The target is a DUF2218 domain-containing protein from Alphaproteobacteria, and the sequence shown may cover only one domain of it.

Target sequence: MKSEAHIETPKSERYLKQLCKHFQHKVPADYDDQSGWVELPMGRAELLANGSSLTLSLTAQTSEQLEQMQDVVQRHLERFAFREDLDITWKPEPSQ

Starting binder, a helical miniprotein of 87 residues: SRAQRRFERLLRKLRRLILEDVRRDLEGHPRAVREAREAIEREVRAARRAARRARSEEELDAILDRLQAKATPIIYAFMRQVAREQQ

Folding the sequences together gives this model.
Amino acid sequence: MKSEAHIETPKSERYLKQLCKHFQHKVPADYDDQSGWVELPMGRAELLANGSSLTLSLTAQTSEQLEQMQDVVQRHLERFAFREDLDITWKPEPSQ
Amino acid sequence: SRAQRRFERLLRKLRRLILEDVRRDLEGHPRAVREAREAIEREVRAARRAARRARSEEELDAILDRLQAKATPIIYAFMRQVAREQQ
């Protein structure tokens, strides 16, 4: 099960680094300036930053685990970005 | 003032988000949650005291930045303590 959020922000690379560094203390994670990944017990997050947007791609085995992934990632992003009102909208993997 | 009202709104938002992270990151360890909350609340009180003396929006923003910067290592220190206790 998968979902994705595309977030418009001029600080996309900063937030990517903050997210990956935060989780790296507890779980496998790595990143560079424009991409990163985090392996949580409930699923995997992949992050892409292109200077003006941050894309978060989540994978989990169940809908409940996917919701947990969305909650964890969104909470931390909102804290790092507390001065912005980010539009974080999770979209399931589209069926074509 | 308008700057002071904005500061208080952002401080409350930041405090809430930090304390939710404390609760979730230290879940299952109620003593660590209590101690981390107390450490965070001390920093929030210090931020409010500093804000009463601030003379610009730039100083108010710096106070918020300091709180955010201090919160992360506080949470990490308790997470490391909890991990050692489980060995």

The site combined helical residues of the target, including His22, His25, Lys26, Asp71, Arg75, Glu78 and Arg79, with a loop carrying Phe82, Arg83, Glu84 and Asp85. The binder faced it with helices 1 and 3. All structures and changes in binding described here were computed, and none was checked by experiment.

## Round 1: positions 35 and 76

Predicted binding was stronger with Glu35Leu + Tyr76Leu. On binder helix 3, Tyr76 had hydrogen-bonded to target His22 and rested against His22 and His25. Leucine lay against target His25 and Lys26 instead, while binder Thr72 came to touch His22 and binder Gln68 settled against target Arg79. The smaller side chain may have let the helix seat better. Position 35, on helix 2, made no lasting target contact in either form, though an indirect contribution was possible. Both mutations were kept.

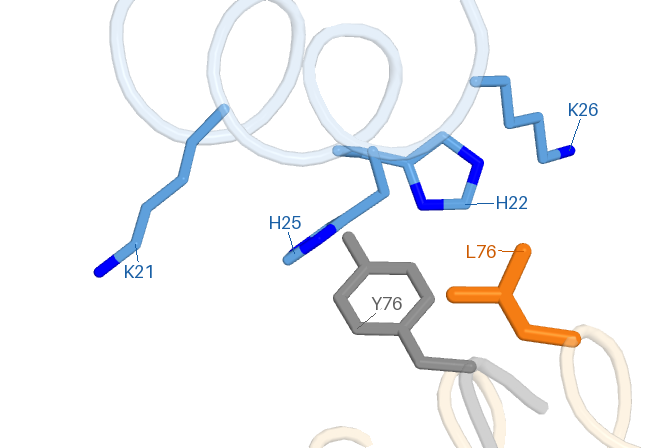
Tyr76Leu near target His22, His25 and Lys26, with the old side chain in gray, the new one in orange and target residues in blue. The close-ups each come from a single predicted structure, whose polar contacts are dashed; the text counts only contacts that most of the models share.

## Round 2: positions 64 and 68

Leu64Ala + Gln68Asn, both on helix 3, was predicted to be severely damaging. Asn68 hydrogen-bonded to the backbone and side chain of target Arg79, where glutamine had leaned on Arg79 and Phe80. Ala64 still touched target Phe82, but a methyl group covers much less of an aromatic ring than leucine does, which may explain the loss. Binder Thr72 also left target His22. The pair was discarded.

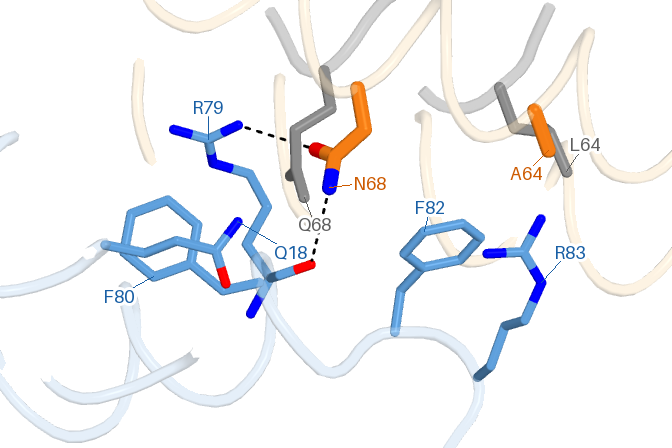
Gln68Asn and Leu64Ala near target Arg79, Phe80, Phe82 and Arg83.

## Round 3: positions 10 and 24

With Leu10Ile + Arg24Asn, predicted binding fell sharply. On helix 1, Leu10 had contacted target Phe82 and Arg83, and Arg24 had formed a salt bridge with target Asp71 while lying along Arg75. The mutant could not be placed reliably on the target, so its contacts were unknown. Short, neutral asparagine cannot make that salt bridge, but either change could have been responsible. Neither was kept.

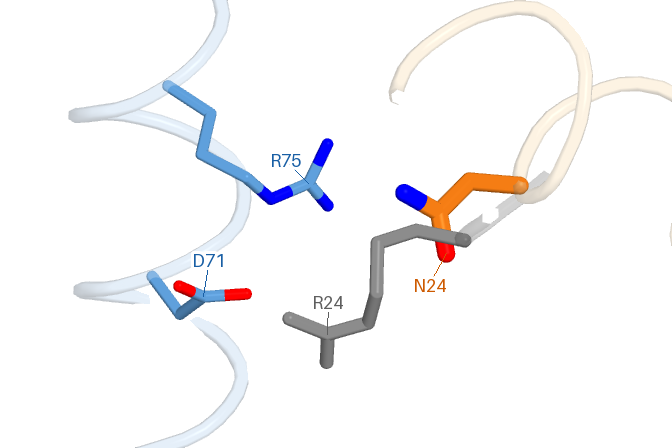
Arg24Asn with target Asp71 and Arg75.

## Round 4: positions 14 and 20

Leu14Ile + Glu20Asp on helix 1 gave much weaker predicted binding and was dropped. Isoleucine touched target Phe82 as leucine had, and Asp20 lost only a glancing contact with target Arg75. These contacts did not explain so large an effect. Both new residues favor helices less than the old ones, which may have mattered.

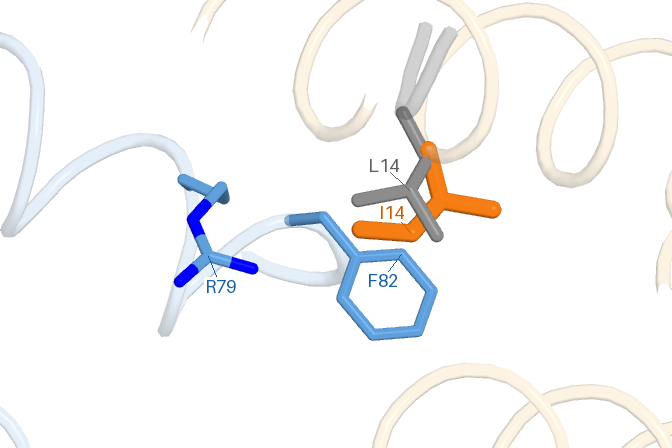
Leu14Ile beside target Arg79 and Phe82.

## Round 5: positions 17 and 68

Leu17Phe + Gln68Asn was predicted to be advantageous, and both were carried forward. Binder Leu17, on helix 1, had touched target Arg79, whereas the broader phenylalanine also reached Glu78 and Phe82. Asn68 again hydrogen-bonded to the backbone and side chain of target Arg79. Its presence in an improved design suggested that Leu64Ala had been the problem in round 2, although the credit here could not be divided.

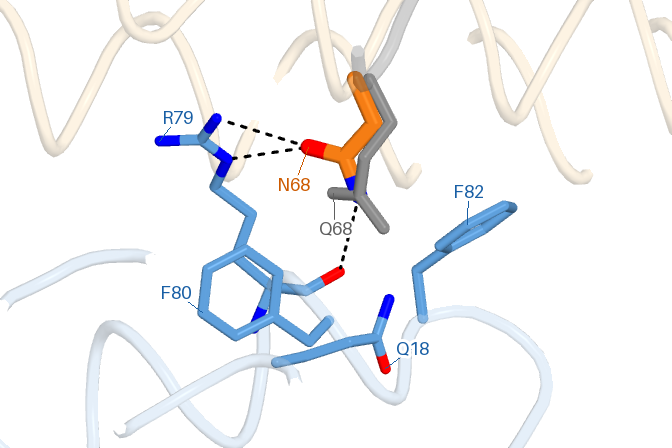
Gln68Asn among target Gln18, Arg79, Phe80 and Phe82.

## Round 6: positions 17 and 79

Predicted binding improved with Phe17His + Met79Glu. Histidine kept a flat ring against target Glu78 and Arg79 but gave up Phe82. On helix 3, binder Met79 had only grazed target Lys26, and glutamate formed a salt bridge with it. Both polar replacements plausibly suited their charged surroundings, and this became the best design so far.

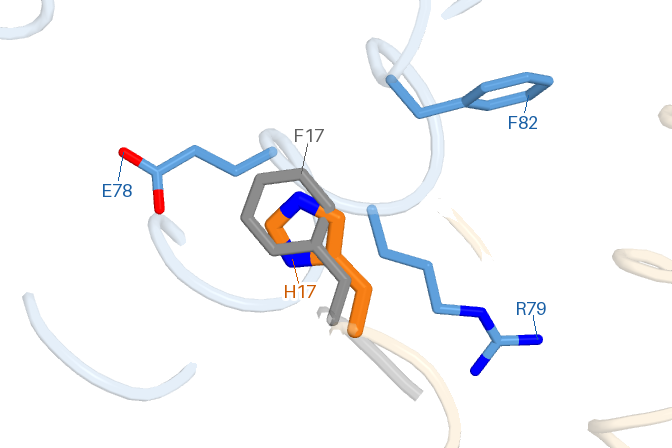
Phe17His beside target Glu78, Arg79 and Phe82.

## Round 7: positions 68 and 79

Asn68Trp + Glu79Asp greatly reduced predicted binding. Tryptophan contacted target Gln18, Phe80 and Phe82 but gave up asparagine's hydrogen bonds to Arg79. Binder Asp79 still paired with target Lys26, while salt bridges from binder Asp25 to Lys26 and from binder Asp65 to target Arg14 disappeared. The bulky ring may have disturbed the surrounding polar network. The pair was rejected.

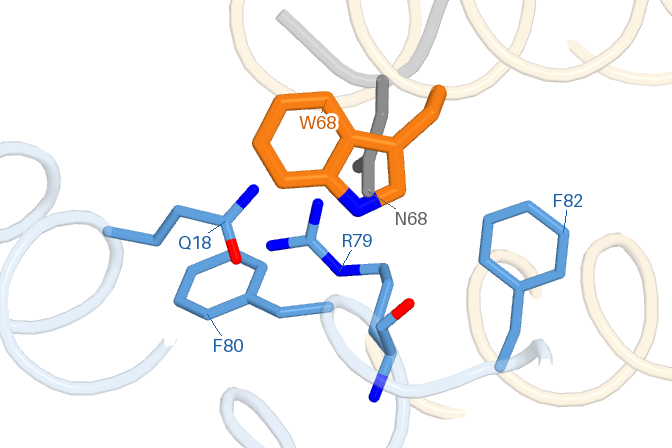
Asn68Trp with target Gln18, Arg79, Phe80 and Phe82.

## Round 8: positions 24 and 72

Predicted binding was weaker for Arg24His + Thr72Gln, which was not kept. Binder His24 stayed against target Arg75 but lacked the salt bridge to Asp71. On helix 3, Thr72 had hydrogen-bonded to both His22 and Arg79 of the target, and the longer glutamine bonded only to His22. Binder Asp25 and Asp65 also lost salt bridges, so the cost may have been spread across the interface.

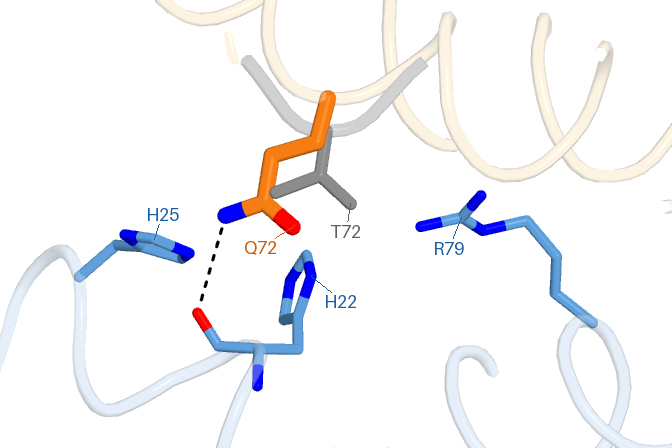
Thr72Gln near target His22, His25 and Arg79.

## Round 9: positions 6 and 65

Arg6Trp + Asp65Trp was predicted to be highly damaging. Replacing Arg6, on helix 1, removed a positive charge from beside target Arg83, but the tryptophan found no steady partner. On helix 3, Asp65 had formed salt bridges with target Arg14 and Arg83, whereas Trp65 merely brushed Arg14 and Gln18. Losing the acid probably outweighed any relief of repulsion, and both mutations were discarded.

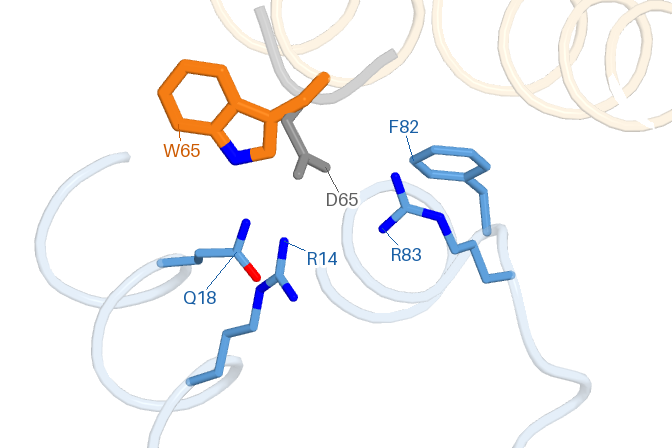
Asp65Trp near target Arg14, Gln18 and Arg83.

## Round 10: positions 65 and 76

Asp65Arg + Leu76Ile reduced predicted binding. Binder Arg65 lay against target Arg83, putting like charges together where there had been a salt bridge. Binder Ile76 retained target His25 but lost Lys26. As in round 9, the result was consistent with this arginine-rich patch preferring an acid. The pair was set aside.

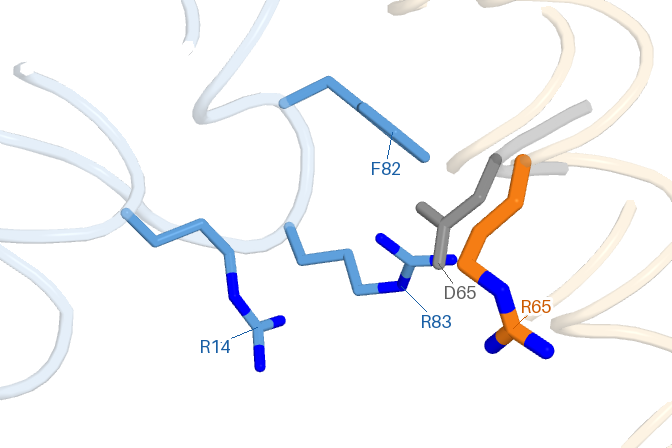
Asp65Arg with target Arg14, Phe82 and Arg83.

## Round 11: positions 72 and 79

Thr72Asp + Glu79Gln was predicted to be tolerated, with essentially no change in binding. Binder Asp72 kept a hydrogen bond to target His22 and formed a salt bridge with Arg79, though it lost threonine's close fit against His22 and His25. Binder Gln79 held target Lys26 by a hydrogen bond in place of a salt bridge. The changes may have been individually mild or may have offset each other. Neither was adopted.

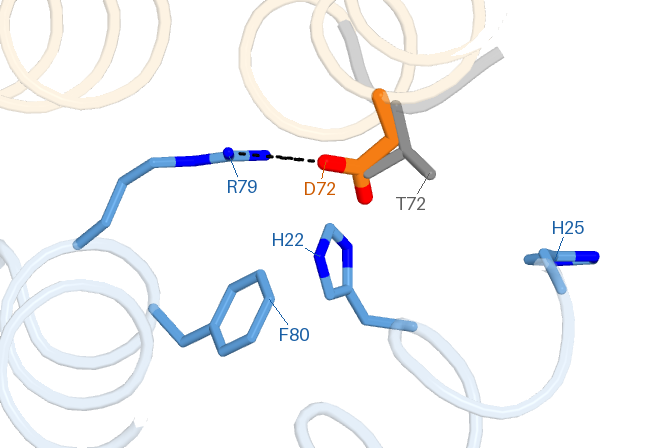
Thr72Asp among target His22, His25, Arg79 and Phe80.

## Round 12: positions 13 and 17

Predicted binding weakened with Lys13His + His17Ala. From helix 1, Lys13 had rested on target Phe82, hydrogen-bonded to the backbone of Phe82 and Glu84, and paired with Asp85. Histidine, shorter and mostly neutral, only skimmed Phe82. Binder Ala17 kept target Arg79 but no longer reached Glu78. Either loss could account for the result, and the pair was dropped.

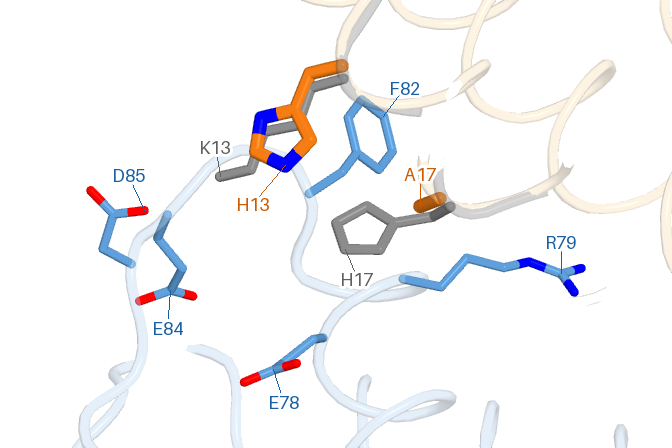
Lys13His and His17Ala with target Glu78, Arg79, Phe82, Glu84 and Asp85.

## Round 13: positions 14 and 24

Leu14Met + Arg24Tyr made predicted binding far weaker and was rejected. Binder Met14 still touched target Phe82, so its contacts revealed no obvious defect. Binder Tyr24 lay against target Arg75 but could not form a salt bridge with Asp71. That missing charge pair was a plausible cause, although flexible methionine may also have fitted less well than leucine.

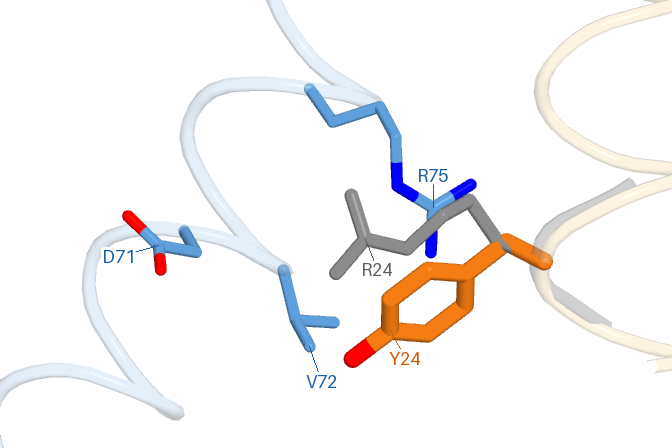
Arg24Tyr near target Asp71, Val72 and Arg75.

## Round 14: positions 24 and 76

Arg24Glu + Leu76Lys was predicted to be damaging. An acid at binder position 24 might have paired with target Arg75, yet it only rested against it, and the bridge to Asp71 was gone. Binder Lys76 touched target His25 but not Lys26, whose charge may have repelled it. Binder Thr72 also lost its hydrogen bond to target His22. Neither mutation was retained.

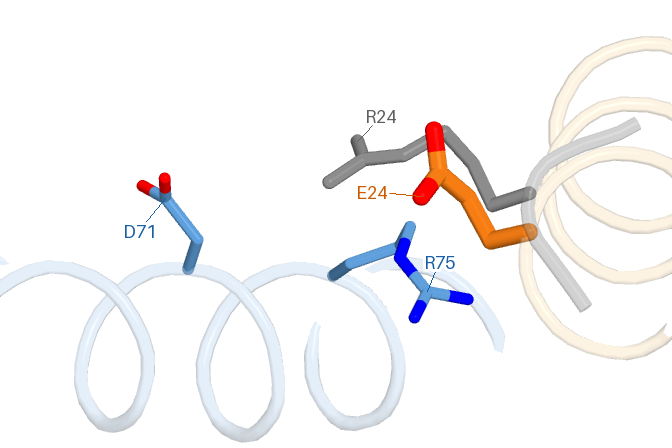
Arg24Glu beside target Asp71 and Arg75.

## Round 15: positions 72 and 79

Predicted binding dropped steeply with Thr72Leu + Glu79Trp. Binder Leu72, lacking a hydroxyl, lost the hydrogen bonds to target His22 and Arg79 and made only faint contact with His22 and His25. Binder Trp79 leaned on target Lys26 without a salt bridge. Compared with the polar pair of round 11, this suggested that hydrophobic bulk was a poor substitute for polar bonding here. The pair was discarded.

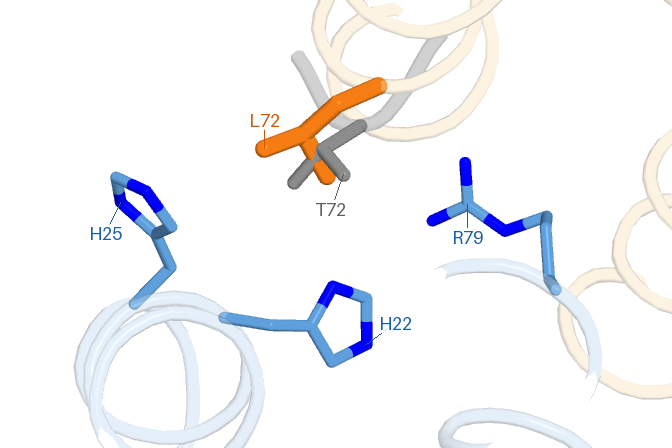
Thr72Leu near target His22, His25 and Arg79.

## Round 16: positions 17 and 79

His17Asp + Glu79Gln led to a large reduction in predicted binding and was dropped. Binder Asp17 touched target Arg79 but lost Glu78, a like charge, and binder Lys13 lost its hold on Phe82 and the Glu84 backbone. Binder Gln79 was now only in marginal contact with target Lys26. Since Glu79Gln had appeared in a tolerated pair, Asp17 was the likelier cause.

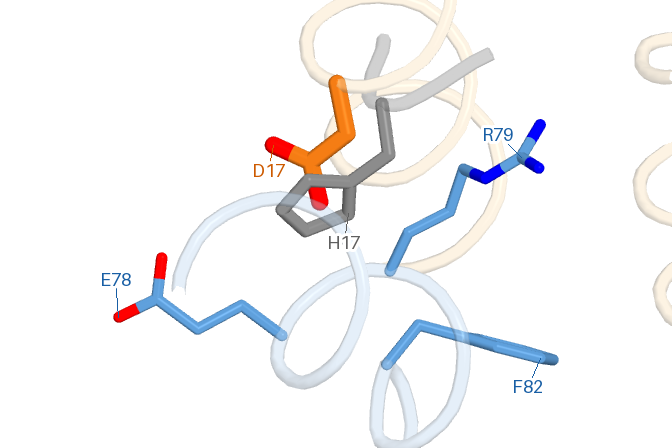
His17Asp with target Glu78, Arg79 and Phe82.

## Round 17: positions 25 and 76

Predicted binding was about unchanged by Asp25Asn + Leu76Ile. On helix 1, Asn25 gave up salt bridges to target Lys26 and Arg75, while binder Asp21 gained a possibly compensating hydrogen bond to target His76. Binder Ile76 contacted both His25 and Lys26 of the target, as leucine had, which pointed to Asp65Arg as the likelier liability in round 10. The best design so far stood.

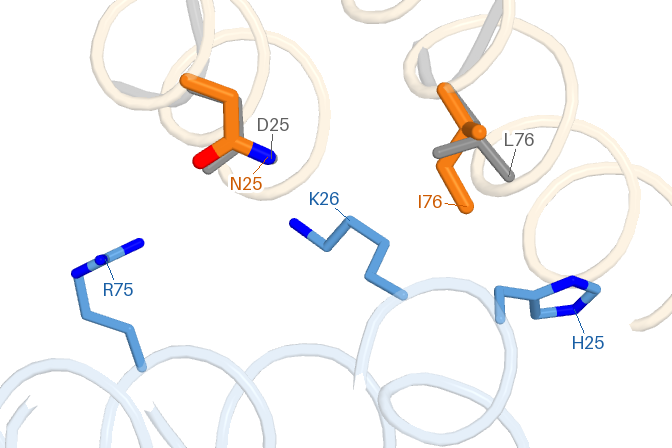
Leu76Ile and Asp25Asn near target His25, Lys26 and Arg75.

## Round 18: positions 21 and 76

Asp21Ser + Leu76Tyr left predicted binding at much the same level. Ser21, on helix 1, lost salt bridges to target Arg75 and Arg79. Binder Tyr76 lay against target His25 and Lys26 and hydrogen-bonded to the His25 backbone, perhaps making up the difference. This also cautioned against crediting the gain in round 1 simply to removing tyrosine. The pair was not adopted.

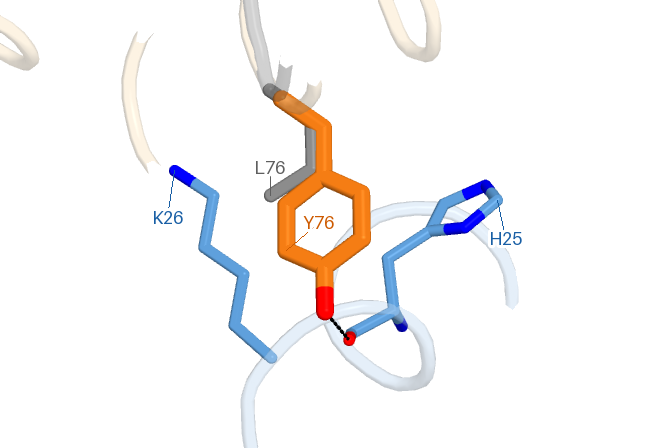
Leu76Tyr beside target His25 and Lys26.

## Round 19: positions 10 and 64

With Leu10Thr + Leu64Phe, predicted binding was reduced. Binder Thr10 kept target Phe82 but lost Arg83. Binder Phe64 touched both, while binder Asp61 no longer lay against Arg83. Shrinking one leucine and enlarging the other may have spoiled the fit around the target loop. Neither change was kept.

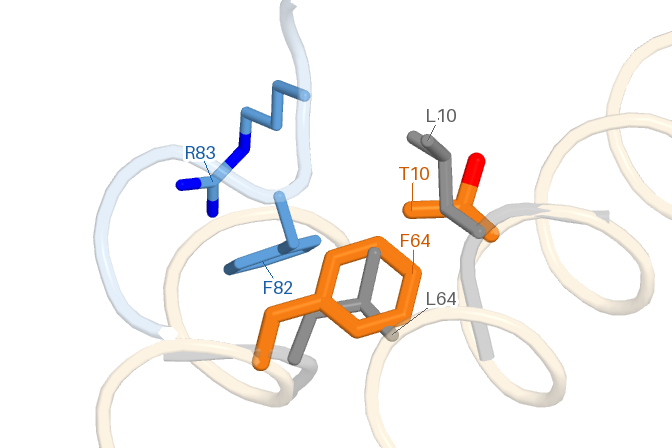
Leu64Phe and Leu10Thr around target Phe82 and Arg83.

## The resulting design

The best design overall came from round 6 and differed from the start by Leu17His + Glu35Leu + Gln68Asn + Tyr76Leu + Met79Glu. Its predicted binding was much stronger, and its interface was modelled with confidence.

Final sequence: SRAQRRFERLLRKLRRHILEDVRRDLEGHPRAVRLAREAIEREVRAARRAARRARSEEELDAILDRLNAKATPIILAFERQVAREQQ

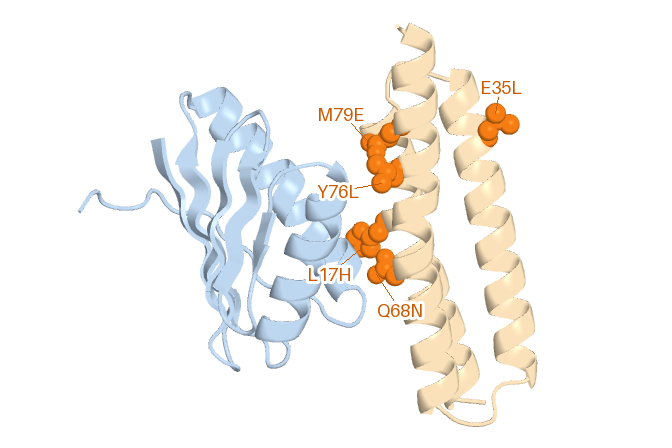
The final complex, with the target in pale blue, the binder in pale orange and side chains that differ from the start as orange spheres.

Because mutations came in pairs, preferences at single positions remained inferences. The predictions favored leucines at binder positions 10, 14 and 64 around target Phe82, and every pair that replaced one fared worse. They also favored long, positive side chains reaching the target's acids: Lys13 for Asp85 and Arg24 for Asp71.

Around target Arg79, the predictions favored a ring at binder position 17 and compact hydrogen-bonding residues at 68 and 72, namely asparagine at 68 and threonine or aspartate at 72. Binder Asp61 and Asp65 complemented target Arg83, with Asp65 also reaching Arg14, and binder Glu79 complemented target Lys26. The acids at binder positions 21 and 25 appeared more replaceable, and position 76 accommodated leucine, isoleucine or tyrosine against target His25 and Lys26.

The changes to avoid, by these predictions, were reshaping the leucines around target Phe82, removing the positive charge at binder position 13 or 24, placing an acid at 17 or a base at 65, and trading the polar bonds of helix 3 for hydrophobic bulk.